Biochemist: A tryptophan on one of the target's strands lies against the second helix of our 89-residue minibinder. The target is a DUF3127 domain-containing protein from Bacteroides.

Its sequence is: MIYWIFHILIRQPHPKKNLFKYITMKCETEGKILVELPATSGISKNGKEWEKREFVIETNERYHSKMRFAMYSFDGPIENPPRIGDTVKVAFTVEAREYKNNWYNEVKAHRIELVTSK

The binder starts as: PSDKDFEKVRNHFMEFLLDVEKAETDVEVQTARFNLMEDVKENVPGASNQEAADDILYFFDVVKDAGANELVDKIGEHEFRWMVEAYFQ

Computed backbone of the complex, before any changes:
């Protein structure tokens, strides 16, 4: 089954690459961590632990919207993860995925900073 | 970017496709994604982070454009693209 794809892949020439990879949706928000969802983790073939954490933040925006987001660590557990009740600033991206004719947004954090309570 | 480096990335990507085909759980698919990125990072040192990410995503696009919809769905396109970009940024 997979071998037909291999035949296609082997025939691909080295393309001339354009720098079309723009970061087009970079978002930030600030708010309080309300919920910590169960972690997922595994160990790579090289013995490195990866970890996925998910949280729900209540934003400081006018309507106090909630946002679920995920973050990854690629070498060991996430260092200094936020705790419920922490006020944090989250930098994230949003991208939709289609599943059975429905569109779902996925929110991925690439940076999280604790906001001191001064 | 080297043609030899491009071929090495292709080989690791093909190993990744085999790992995904064998995977029975979501954790196994997620692990296969991480293994691919680690393999390319460790074994293709001549490729910059951007070149590695671009090549990985290029081969994924080839699979998608070839119409391998079941395999693309199992890989999880959005999560895969995001992880590659995050890993190599």

How do the two meet?

Structural biologist: All the structures and binding outcomes here are computed predictions, not measurements. That tryptophan, W50, belongs to a target surface that includes the aromatics Y72 and F74 and several lysines, and binder helices 2 and 5 cover it. Binder helices 1 and 3 meet the target's hydrophobic N-terminal helix and the loop after it.

Biochemist: What does G67N do, in the binder loop after helix 3?

Structural biologist: Predicted binding is reduced. G67 has no lasting contact with the target, yet the mutant cannot be placed reliably. Glycine may allow a turn that asparagine makes less easily, but the contacts offer no explanation.

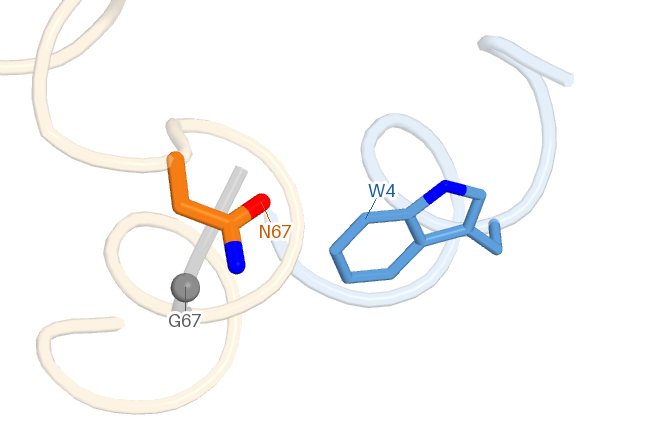
G67N near target W4, overlaid on the earlier pose, with the old residue gray, the new one orange and the target blue. Here and below, any dashes link polar atoms that lie close in one sampled model; the text counts only contacts that most of the models share.

Biochemist: And E79R, in binder helix 5?

Structural biologist: It is predicted to destabilize the complex. E79 forms salt bridges with target K52 and K108 and a hydrogen bond to Y72. With arginine, no dependable binding arrangement emerges, probably because a positive charge now faces two lysines.

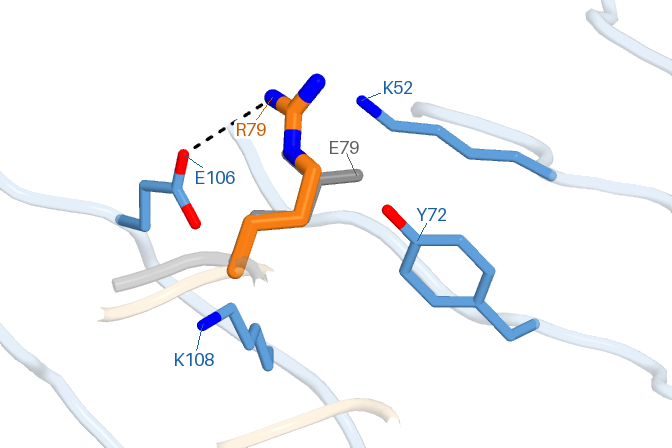
E79R with target K52, Y72, E106 and K108.

Biochemist: What about W82E, a turn further along?

Structural biologist: This mutation reduces predicted binding. W82 rests against target Y72 and K108 and hydrogen bonds to T93, whereas the mutant's position is uncertain. Glutamate could in principle pair with a lysine, but it presumably cannot replace the broad indole surface.

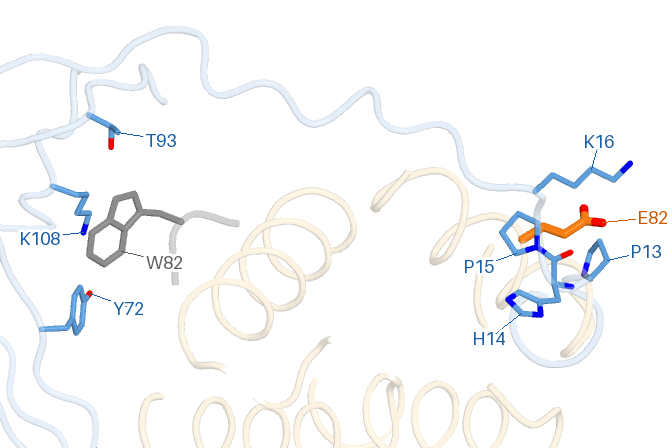
W82E overlaid on the earlier pose, with target residues including Y72, T93 and K108.

Biochemist: How does the uncharged W82Q fare?

Structural biologist: Predicted binding is reduced here too, so the starting design remains the current lead. Nothing well defined replaces the ring's contacts with target Y72, T93 and K108. That suggests the trouble is the missing ring more than glutamate's charge.

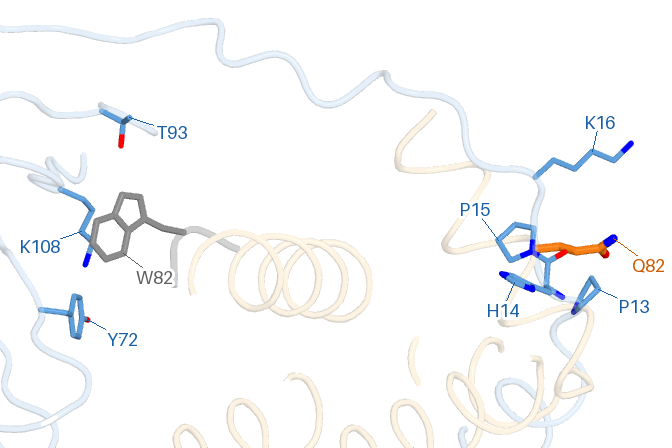
W82Q overlaid on the earlier pose, with target residues including Y72, T93 and K108.

Biochemist: What happens with Y87F, also in helix 5?

Structural biologist: Predicted binding is greatly improved, and this mutant becomes the current lead. Either ring sits against target F74, but now binder M83 also reaches target W50 and F74, and binder W82 reaches K52. Binder N35 and E42 lose contacts with target S44 and N46, respectively. Burying a hydroxyl without a partner is costly, so removing it may let this hydrophobic cluster close up.

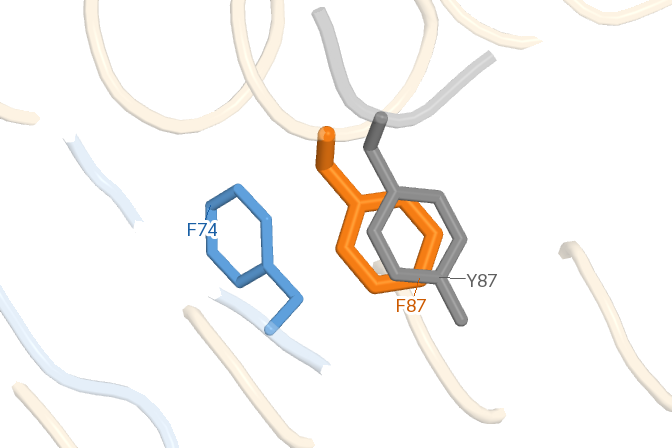
Y87F beside target F74.

Biochemist: On that background, what does W82Y do?

Structural biologist: It is predicted to destabilize the complex severely. In the current lead, W82 touches target K52, A70, Y72, E106 and K108. Tyrosine loses K52 and E106, and binder R10 loses its hydrogen bonds to the target backbone at L9 and Q12. A smaller aromatic ring apparently cannot span this site.

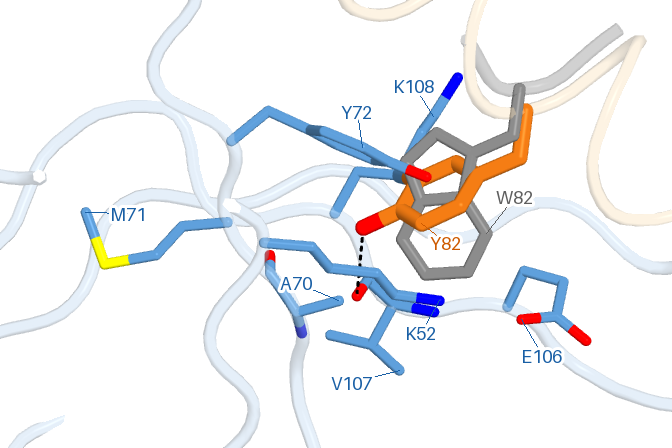
W82Y among target residues including K52, A70, Y72, E106 and K108.

Biochemist: And H78F, in the same helix?

Structural biologist: Predicted binding is sharply reduced. H78 lies against target R97, and phenylalanine adds E106 and K108, while binder W82 loses E106 and R10 loses its backbone hydrogen bonds. A nonpolar ring may suit these charged neighbours poorly, even though it touches more of them.

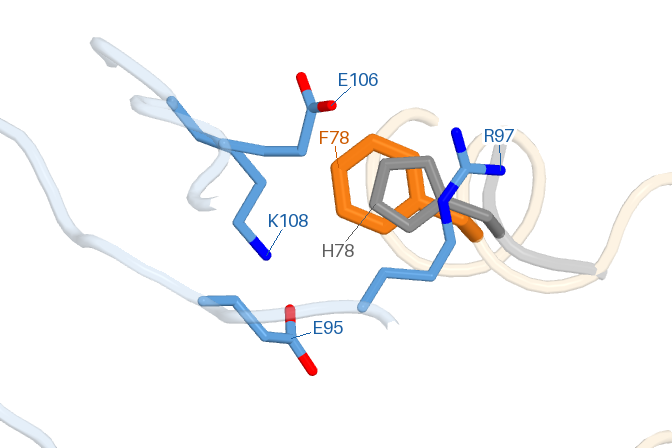
H78F with target E95, R97, E106 and K108.

Biochemist: How about E38K, in binder helix 2?

Structural biologist: The mutation is predicted to destabilize the complex strongly. E38 hydrogen bonds to target S44 and N46 and leans on K48, while the mutant has no reliable placement. Lysine cannot accept hydrogen bonds as a carboxylate does, and K48 probably repels it.

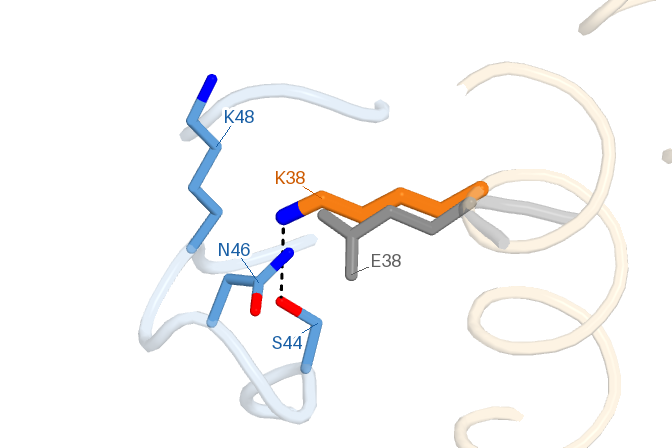
E38K with target S44, N46 and K48.

Biochemist: What does nearby N35D do?

Structural biologist: It reduces predicted binding. Both asparagine and aspartate touch target K45 and hydrogen bond to its backbone, so the contacts do not account for the difference. Placing an acid near a lysine is no guarantee of a gain.

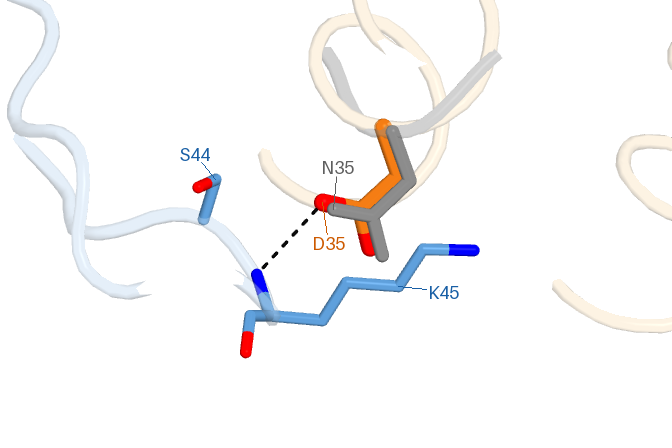
N35D beside target S44 and K45.

Biochemist: And Q30A, where helix 2 faces the target's W50?

Structural biologist: This is predicted to stabilize the complex, and it joins Y87F in the current lead. Alanine still touches W50, and binder T31 gains a hydrogen bond to that tryptophan. Binder N35 also picks up target S44, and binder H78 picks up E106. The shorter side chain may let the helix settle more comfortably against the ring.

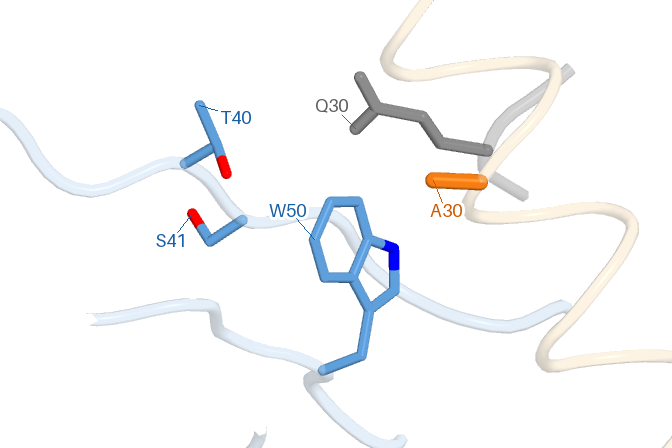
Q30A with target T40, S41 and W50.

Biochemist: Back in helix 5, what comes of M83Y?

Structural biologist: Predicted binding is greatly reduced. M83 fits among target W50, Y72 and F74. Tyrosine gives up Y72, binder A30 parts from W50, and binder R10 loses its backbone hydrogen bonds. Flexible methionine can probably follow a gap between rings that a rigid side chain disturbs.

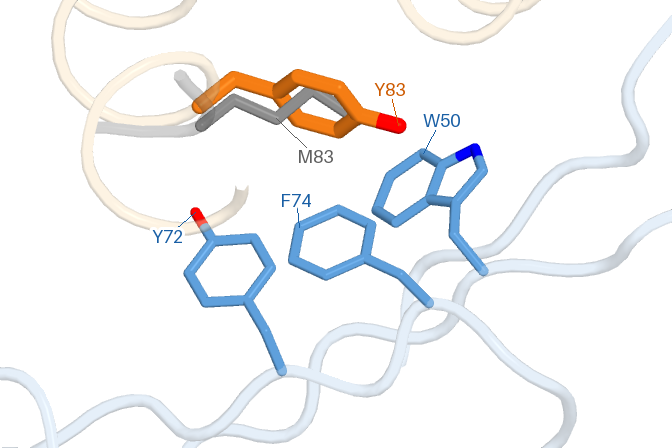
M83Y among target W50, Y72 and F74.

Biochemist: What about W82S?

Structural biologist: It is predicted to destabilize the complex markedly. Tryptophan reaches across target K52, A70, Y72, E106 and K108, but with serine the binder finds no clear position. As with the other replacements here, lost surface is the likely cause.

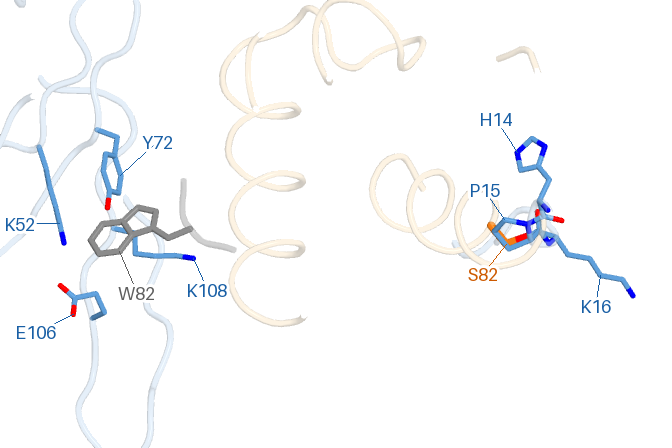
W82S overlaid on the earlier pose, with target residues including K52, Y72, E106 and K108.

Biochemist: In binder helix 3, how does V63R fare?

Structural biologist: Predicted binding is reduced by a wide margin. V63 nestles against target I5 and L9, and the arginine mutant yields no trustworthy model of the complex. A long, charged side chain is probably hard to bury against that hydrophobic face.

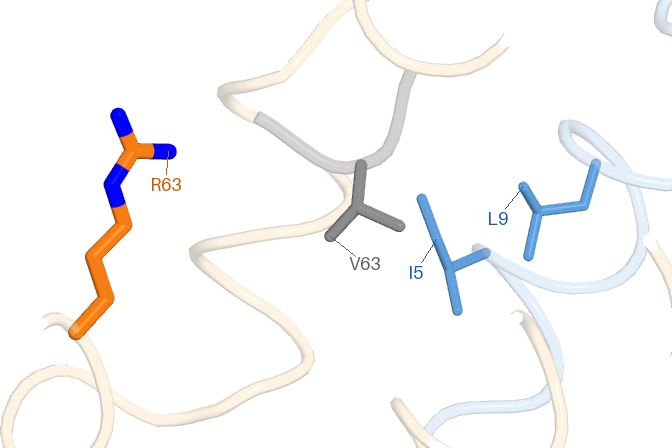
V63R overlaid on the earlier pose, with target I5 and L9.

Biochemist: And D55I, earlier in that helix?

Structural biologist: Predicted binding is improved, so the current lead now carries D55I as well. D55 pairs with target K17 in the starting design but has no steady partner by this stage, and isoleucine only grazes L19. The gains lie nearby: binder Q50 meets target Y22, while binder D54 touches F20 and hydrogen bonds to Y22. Removing an unpaired charge may let this target loop approach. Binder R10 loses its backbone hydrogen bonds here too, so their loss need not mean a poorer prediction.

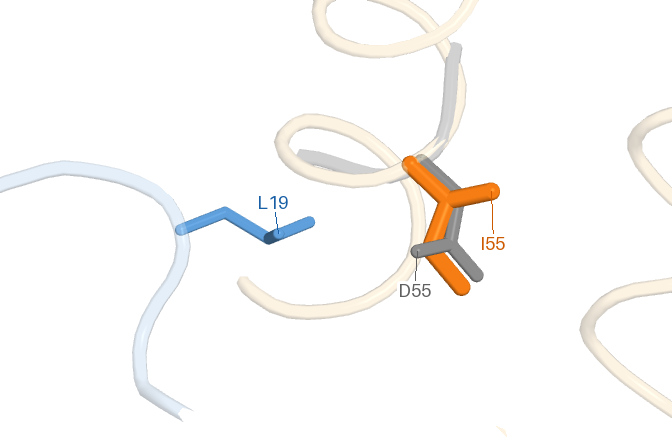
D55I beside target L19.

Biochemist: What does L17I do in binder helix 1?

Structural biologist: It leaves predicted binding essentially unchanged, and the current lead keeps leucine. L17 touches target F6. Isoleucine touches both F6 and I2, and binder R10 gains a hydrogen bond to the backbone of target I10. Either hydrophobic shape seems to serve.

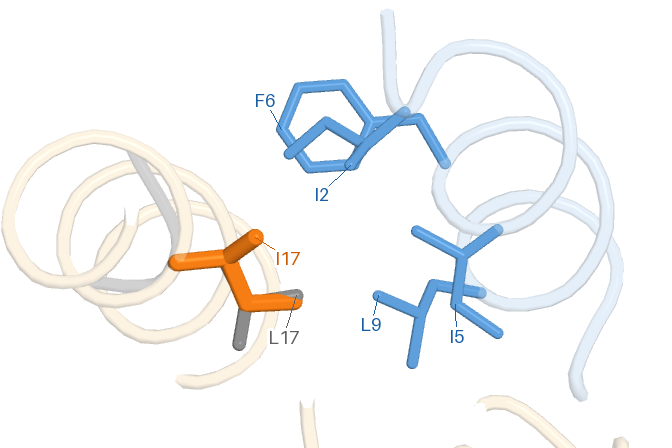
L17I with target I2, I5, F6 and L9.

Biochemist: How about A66G, at the end of helix 3?

Structural biologist: That mutation is predicted to destabilize the complex. Alanine sits against target W4, which glycine hardly reaches. Binder R10 regains its hydrogen bonds to the backbone of target L9 and Q12, apparently without making up the loss. Glycine may also loosen the helix.

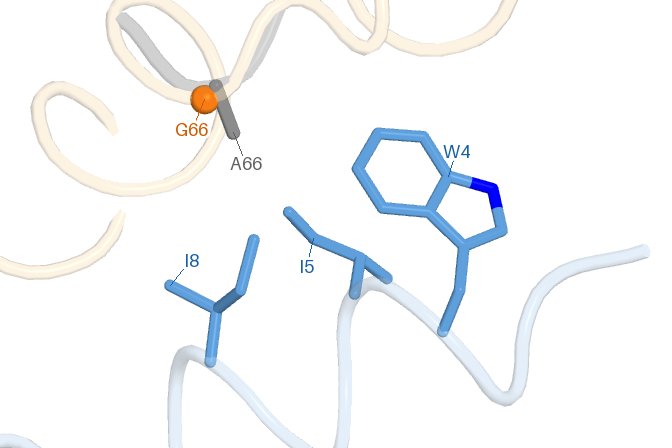
A66G with target W4, I5 and I8.

Biochemist: And V63I?

Structural biologist: Predicted binding is about the same, so valine stays. Isoleucine keeps the contacts with target I5 and L9, while the hydrogen bond to target Y22 passes from binder D54 to Q50. Taken with V63R, this suggests the position tolerates a little more bulk if it stays nonpolar.

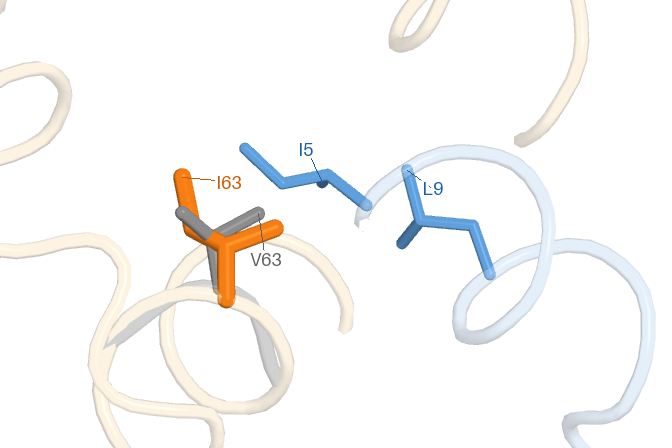
V63I with target I5 and L9.

Biochemist: Which design comes out best overall?

Structural biologist: The one combining Q30A, D55I and Y87F. Its predicted binding is greatly improved over the start, and its interface is modelled with confidence.

Its sequence is: PSDKDFEKVRNHFMEFLLDVEKAETDVEVATARFNLMEDVKENVPGASNQEAADIILYFFDVVKDAGANELVDKIGEHEFRWMVEAFFQ

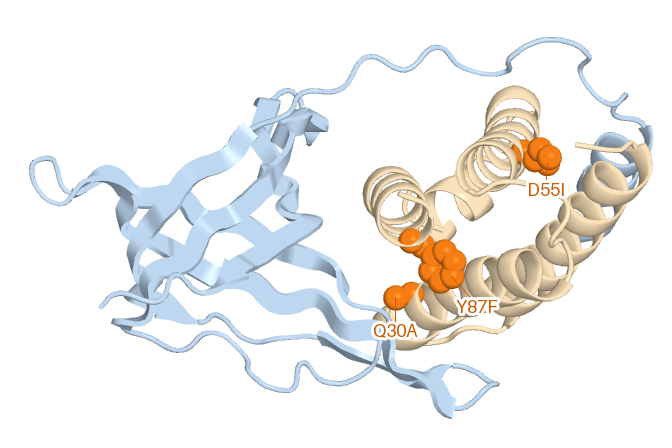
The whole final complex, with the target pale blue, the binder pale orange and the side chains from Q30A, D55I and Y87F as orange spheres.

Biochemist: So what does this target want from a binder?

Structural biologist: The predictions favor a close fit to the surface around target W50, Y72 and F74. On the binder, that means tryptophan at 82, flexible methionine at 83, phenylalanine over tyrosine at 87 and a small alanine at 30. Around that patch they favor polar residues: binder E79 facing target K52, binder E38 facing S44 and N46, histidine at 78 and neutral asparagine at 35.

Against the target's N-terminal helix, they favor aliphatic binder residues, with leucine or isoleucine at 17, valine or isoleucine at 63 and alanine at 66. Beside the following target loop, isoleucine is preferred to aspartate at binder position 55. They argue against positive charges at 38, 63 or 79, smaller residues at 82, phenylalanine at 78, tyrosine at 83, glycine at 66 and asparagine in place of the loop's G67.